Substitutions in a minibinder against a Bradyrhizobium HNH endonuclease

The target was an HNH endonuclease from Bradyrhizobium: MFKHGHSRDSGESPTYRSWVAMIQRCYDPASTSYESYGQRGITVCDRWRGHDGFENFLADVGERPSLKHSIDRIDNEGHYELSNCKWSTVKEQNRNRRSTRWVDFRGRTMSLAEAIELSGLPEARVKRRLYVYKWPLEDALAA

The starting binder was: MDKRDIYIGAFYMEHKGKLYEIAYYVRRLSDDTVKVTFLLTEKDPKSSSPPKKRIKLEPKIMTKDEFEEKIEENGELQQKLKEKMEKILDKQ

Structure prediction before any mutation:
């Protein structure tokens, strides 16, 4: 018998429910989240679909750490796949929205929040330069 | 087919140099019947690309035996779907 790796019910573990919700937001037009995910063409990788899809998901990302966590995409424009997924709380997801802009800074691609931290400048100053004064990124991050 | 309420699988086609995924999302309607939704998505082999356009076909209701035989075991419906999608893509 195929097992989902959780001691309760093989079909009802919190991790399994997270996997089902991810599949449904991407592939079930009746999902309330479909407009934000599946309709935009966001997909789930091959490894997390098919007969072994849940087992592979569990092996790749681990058990859901708490009921406050959901599976989150690091790049909100990308797909669900190992390199683009982690467990996050709503609080962490809200913080990441402030850093959703990906930038090239000092030869590396990183979040805007990371670049601000590395620049040593106050976040409010950089954001004012970017969004109020409309400065180019290089100028906004310059001392 | 598993005793779960949902199943998700996919197969692929190439058409005029582009790769497409045809996903089939299956919901259980009763002990013997399922609803299958087919979704075509143009794929970039590199996963960092922005999401691509998606085409949704009319869903099909079938028995679990029909699903397993026609989609999973012999691929008859998969071949018919590829031919249908090629025609749709050529008209766009």

Every structure here was predicted, and every judgment of binding was computed from those structures rather than measured.

The first mutant changed binder alanine 10 to leucine, tyrosine 25 to lysine and lysine 52 to proline, and was predicted to bind far less tightly than the parent sequence. It could not be docked reliably. Tyr25, on the second strand, had lain against target Ile23 and Tyr27 and hydrogen-bonded to Gln24 and Asp28. The other two positions only grazed the target, so the lost ring was the likeliest cause.

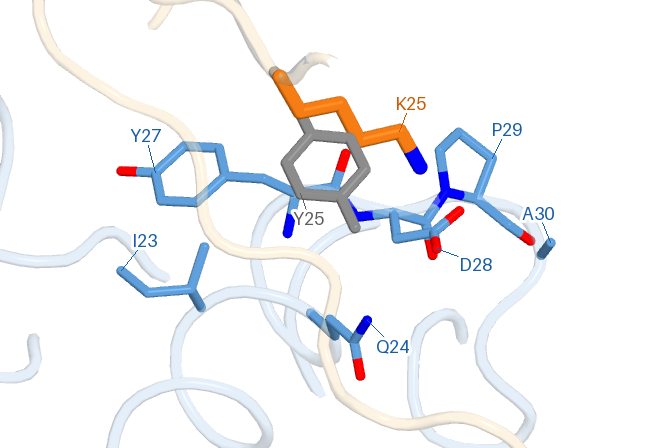
Tyrosine 25 to lysine, overlaid on the parent pose near target Ile23, Gln24, Tyr27 and Asp28, with the old side chain gray, the new one orange and target residues blue. Throughout, dashed lines are the polar contacts of just the one model drawn; only those that persist from model to model count as bonds in the text.

For tyrosine 7 to phenylalanine, isoleucine 8 to valine and arginine 54 to tryptophan, the computed verdict was strongly destabilizing. Tyr7 and Ile8 had held the first strand against target Gly50, while Arg54 reached from a loop to the backbone of target Cys26 and Gly38. Tryptophan was the most drastic change, but no trustworthy complex emerged to show what went wrong.

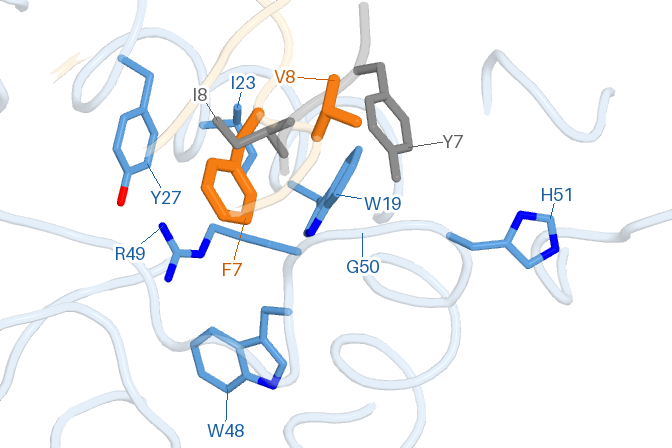
Isoleucine 8 to valine and tyrosine 7 to phenylalanine, overlaid near target Trp19, Tyr27 and Gly50.

When tyrosine 25 to phenylalanine and arginine 54 to leucine were modeled, the complex was greatly destabilized, and its geometry became uncertain. Both substitutions kept nonpolar bulk while removing groups that had hydrogen-bonded to the target, suggesting that those bonds mattered at one or both sites.

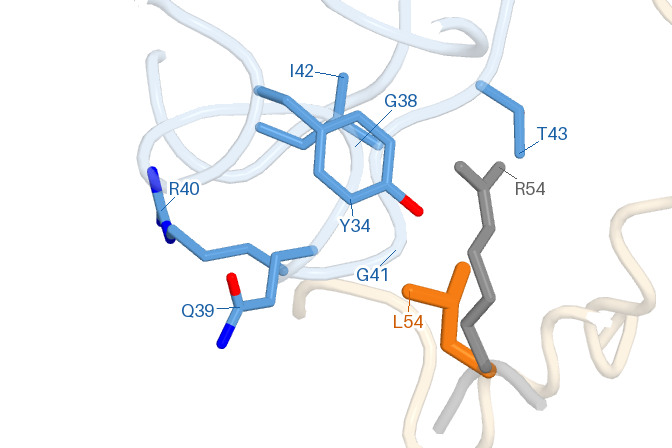
Arginine 54 to leucine, overlaid near target Tyr34, Gly38 and Gly41.

Lysine 3 to leucine with isoleucine 6 to threonine seemed very unfavorable to predicted binding. Leu3 only brushed target Ser7 and Tyr16, where Lys3 had made no lasting contact. Thr6 still met target Val20 and Ile23, though a polar side chain probably suited them less well. Binder Ile8 also lost target Trp19, and binder Tyr25 came away from target Gln24.

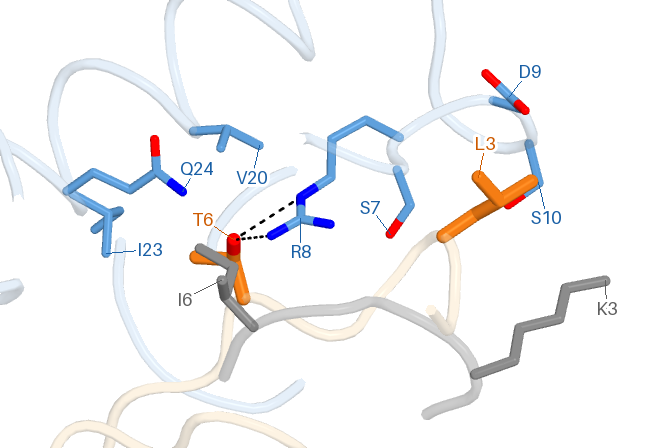
Isoleucine 6 to threonine and lysine 3 to leucine, with target Ser7, Val20 and Ile23.

Alanine 10 to leucine with leucine 39 to asparagine was computed to be highly unfavorable, leaving no dependable binding mode. Ala10 had scarcely reached target Arg49, but Leu39, on the third strand, had rested on target Tyr27. An amide was plausibly a poor partner for that ring.

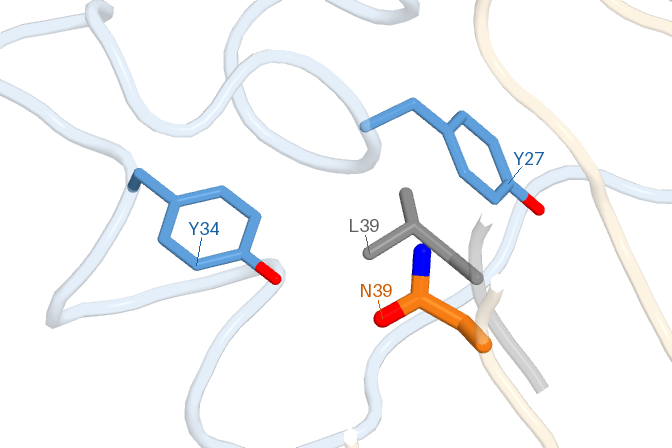
Leucine 39 to asparagine, with target Tyr27 and Tyr34.

The mutant carrying isoleucine 8 to asparagine and alanine 23 to valine was predicted to bind much more weakly than the parent sequence. Ile8 had nestled among target Trp19, Ile23, Tyr27 and Arg49, and binder Ala23 also touched that tyrosine. Polarity or crowding could have spoiled this largely hydrophobic patch, but the model was too uncertain to say which.

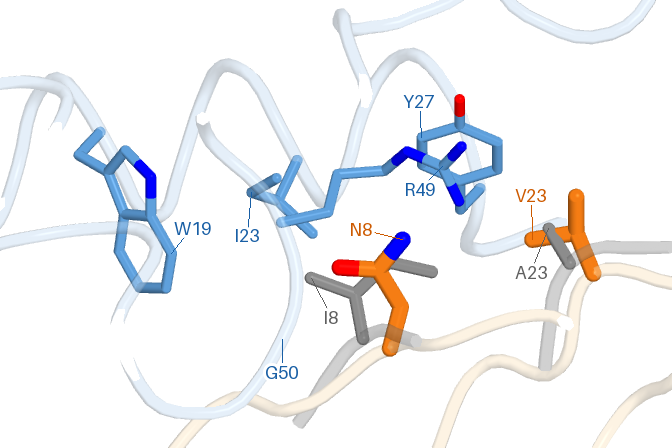
Isoleucine 8 to asparagine and alanine 23 to valine, with target Trp19, Ile23 and Tyr27.

Tyrosine 7 to isoleucine and proline 51 to tyrosine drew a prediction of severe destabilization, with no credible placement of the binder. Tyr7 had covered target Gly50, and binder Pro51 had fitted against target Gly41, Ile42 and Glu77. A large aromatic may have upset a fit between loops that relied on proline's compact rigidity.

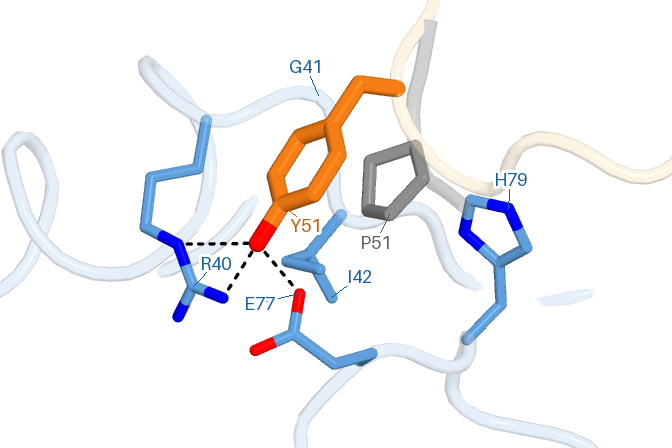
Proline 51 to tyrosine, with target Gly41, Ile42 and Glu77.

Modeling arginine 4 to aspartate, glutamate 21 to alanine and lysine 43 to arginine destabilized the complex sharply. In the parent sequence, Arg4 had leaned on target Tyr16, Glu21 had formed a salt bridge with target Arg49, and Lys43 had hydrogen-bonded to target Thr43. Alanine could not keep that bridge, although without a reliable structure its share of the damage was unclear.

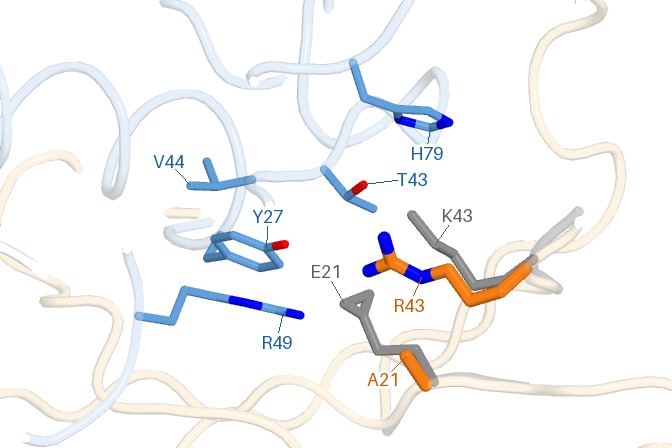
Lysine 43 to arginine and glutamate 21 to alanine, overlaid near target Thr43 and Arg49.

Placed in the parent sequence, glutamate 21 to tryptophan and arginine 27 to histidine appeared very damaging to modeled binding. No convincing arrangement was found. The original residues had paired with target Arg49 and Asp28 respectively, so the loss of complementary charges was a reasonable explanation.

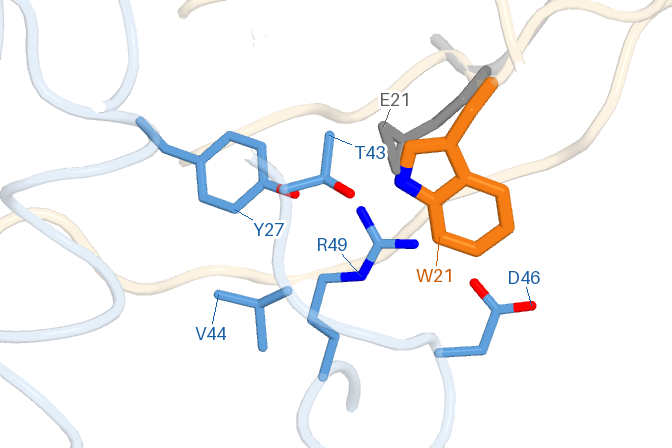
Glutamate 21 to tryptophan, overlaid near target Tyr27, Asp46 and Arg49.

For isoleucine 6 to threonine, isoleucine 8 to leucine and arginine 54 to glutamine, the prediction was strongly unfavorable and the docking unresolved. The substitutions altered both isoleucines lying on target Ile23 and shortened the side chain that had reached the backbone of target Cys26 and Gly38. Any of these could have contributed.

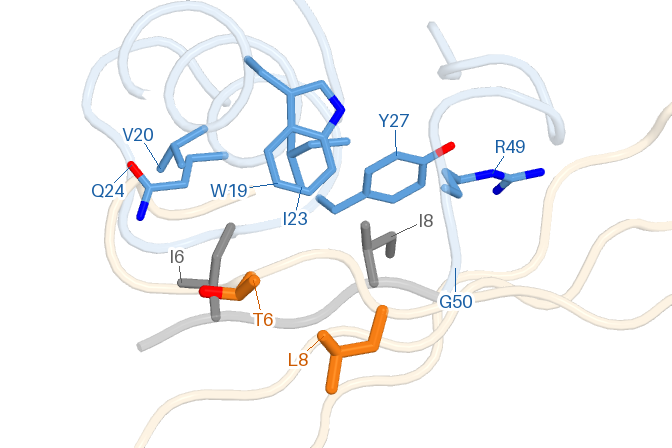
Isoleucine 8 to leucine and isoleucine 6 to threonine, overlaid near target Trp19, Val20 and Ile23.

With tyrosine 7 to asparagine, tyrosine 12 to lysine and threonine 37 to tryptophan, the binder was expected to hold far less tightly than the parent sequence. Tyr7 had contacted target Gly50, Tyr12 had hydrogen-bonded to target Asp46 and Arg49, and Thr37 had sat against target Pro29. Lost aromatic surface or excess bulk at position 37 might explain why no clear pose remained.

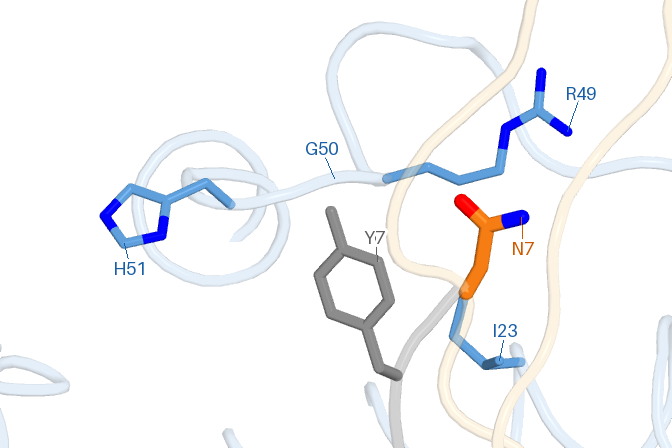
Tyrosine 7 to asparagine, overlaid near target Arg49, Gly50 and His51.

For isoleucine 8 to valine with arginine 27 to lysine, the computed verdict was stabilizing, and this mutant became the parent sequence. Val8 kept target Tyr27 and Arg49, gave up Trp19 and Ile23, and moved its backbone hydrogen bond from target Gly50 to Arg49. Lys27 only skimmed target Asp28, where arginine had made a salt bridge, and binder Tyr12 lost its hydrogen bonds to the target. Binder Ser49 gained a backbone hydrogen bond with target His79, but with so much lost, the contacts did not readily explain the improvement.

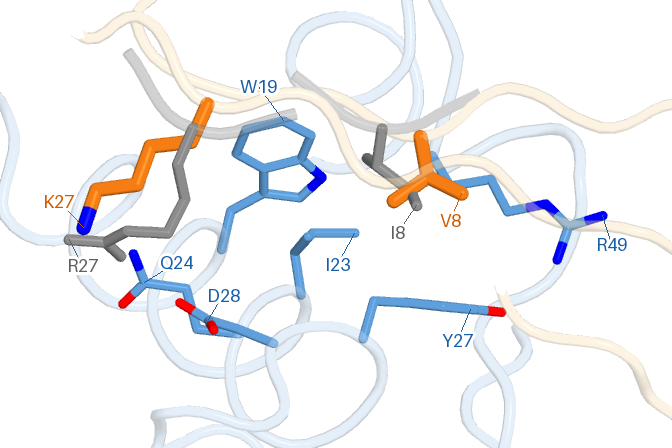
Isoleucine 8 to valine and arginine 27 to lysine, with target Tyr27, Asp28 and Arg49.

When proline 50 to lysine and glutamate 68 to lysine were modeled, the complex was essentially unaffected, and neither was kept. Lys50 traded proline's glancing contact with target His79 for packing against Glu77, to no evident benefit. Position 68, on the binder's first helix, had no consistent partner before or after.

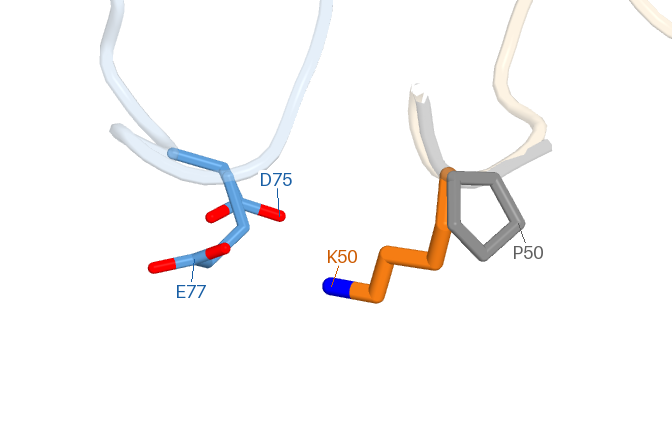
Proline 50 to lysine, with target Asp75 and Glu77.

Arginine 4 to histidine, glutamate 21 to tyrosine and lysine 52 to serine seemed highly unfavorable to predicted binding, giving no reliable complex. In this parent sequence, Arg4 had bonded to the backbone of target His51 and paired with target Glu55, while Glu21 still bridged to target Arg49. Lys52 was peripheral, so the lost salt bridges were the more probable cause.

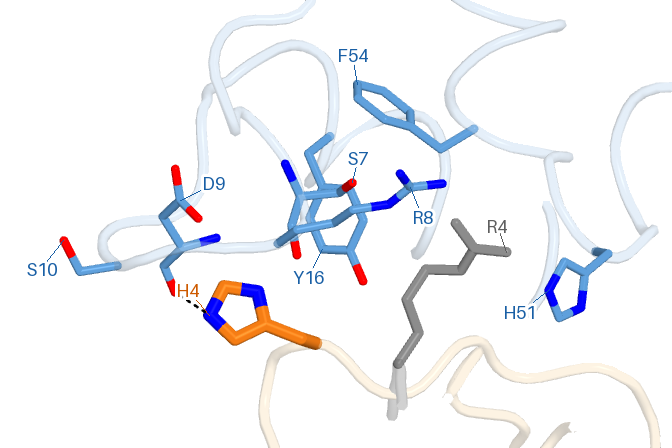
Arginine 4 to histidine, with target Tyr16, His51 and Phe54.

Valine 8 to asparagine with proline 51 to tyrosine was computed to be very unfavorable, and the binder found no settled position. Val8 had lain on target Tyr27 and Arg49, and Pro51 against target Gly41, Ile42, Glu77 and His79. Both replacements had appeared in earlier poor mutants, consistent with a need for compact nonpolar residues, though neither was tested alone.

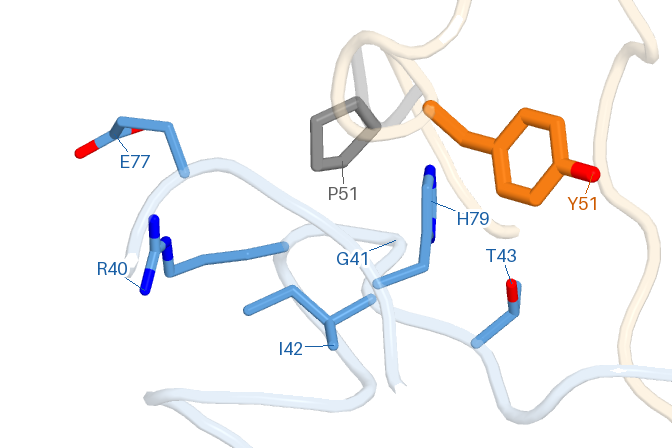
Proline 51 to tyrosine, overlaid near target Gly41, Ile42, Glu77 and His79.

The mutant combining arginine 54 to proline, lysine 64 to glutamate and leucine 81 to valine was predicted to bind more tightly than the parent sequence, and replaced it. Pro54 gave up arginine's hydrogen bonds and its contact with target Tyr27, settling against target Gly38 and Gln39. The binder shifted, so that target Phe2 met binder Tyr7, Val26 and Glu64, the last at a previously unengaged position. Tyr7 also reached target Met1, while position 81 stayed off the interface. This new packing may have outweighed losses that included the Arg4 salt bridge and the Ser49 hydrogen bond, but no single substitution could be credited.

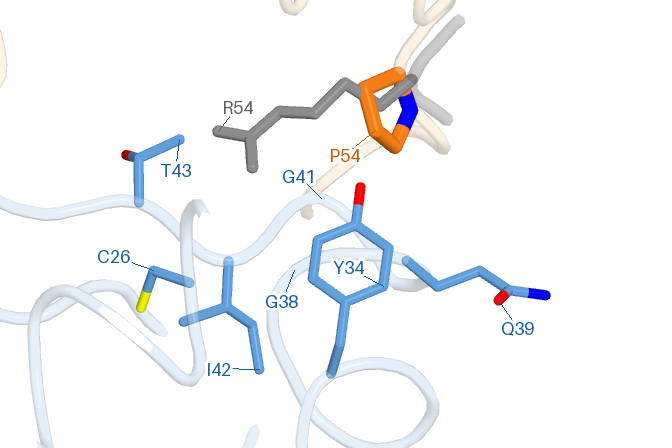
Arginine 54 to proline, with target Cys26, Gly38 and Gln39.

For methionine 1 to tyrosine, tyrosine 7 to glutamate and valine 26 to phenylalanine, the predicted effect was strongly destabilizing. The binder moved, and its residue 1 exchanged a faint contact with target Arg8 for packing on target Met1. Neither Glu7 nor Phe26 held the target steadily, binder Arg28 and Glu64 lost target Phe2, and binder Pro51 lost target Ile42. Dismantling the cluster around Phe2 probably accounted for much of the decline.

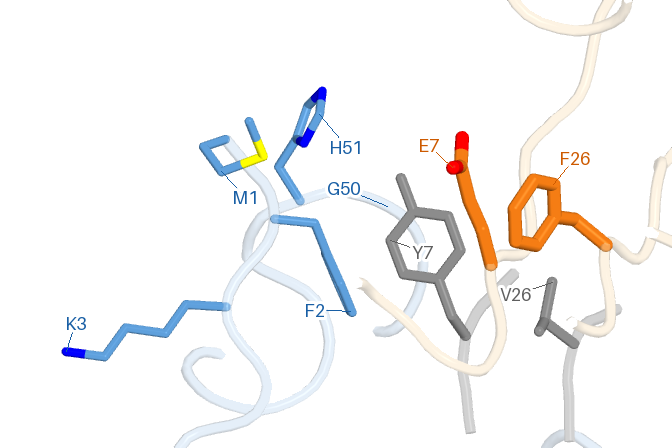
Tyrosine 7 to glutamate and valine 26 to phenylalanine, with target Met1, Phe2 and Gly50.

When glutamate 58 to proline and glutamate 68 to valine were modeled, the complex was destabilized. Neither position made a steady contact before or after, so the effect was presumably indirect. Binder Tyr7 exchanged target Met1 for His51, the Val8 backbone bond slipped from target Gly50 to Arg49, and binder Pro51 left target Ile42.

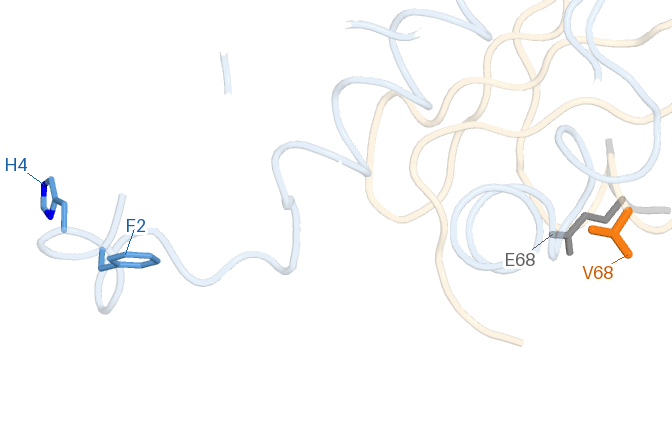
Glutamate 68 to valine, with target Phe2 and His4.

The best design overall carried isoleucine 8 to valine, arginine 27 to lysine, arginine 54 to proline, lysine 64 to glutamate and leucine 81 to valine: MDKRDIYVGAFYMEHKGKLYEIAYYVKRLSDDTVKVTFLLTEKDPKSSSPPKKPIKLEPKIMTEDEFEEKIEENGELQQKVKEKMEKILDKQ

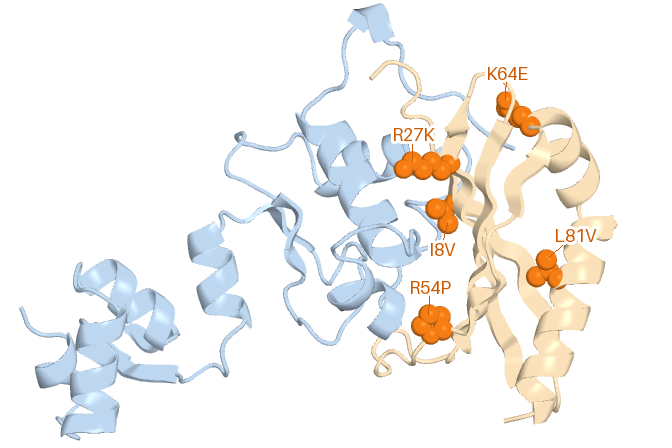
The whole final complex, with the target pale blue, the binder pale orange and side chains that differ from the start as orange spheres.

The predictions favored a binder sheet that laid small or medium hydrophobic side chains on the target helix: Ile6 against target Val20 and Ile23, and Val8, Ala23 and Leu39 around target Tyr27. Specific polar contacts framed this patch, with binder Tyr25 both packing and hydrogen-bonding to target Gln24, binder Glu21 pairing with target Arg49, and the Val8 backbone bonding to target Gly50. At the edges, the best model set binder Pro51 and Pro54 against the target stretch from Gly38 to Ile42, and gathered binder Tyr7, Val26, Arg28 and Glu64 around target Phe2.

The predictions disfavored mutants with polar residues at binder positions 6, 8 or 39, tyrosine at 51, or replacements for Tyr7, Glu21 or Tyr25. The arginines at 27 and 54 were dispensable in some combinations, though proline was the only replacement at 54 found in an improved mutant. Because every mutant carried several substitutions, these preferences remained inferences from combinations.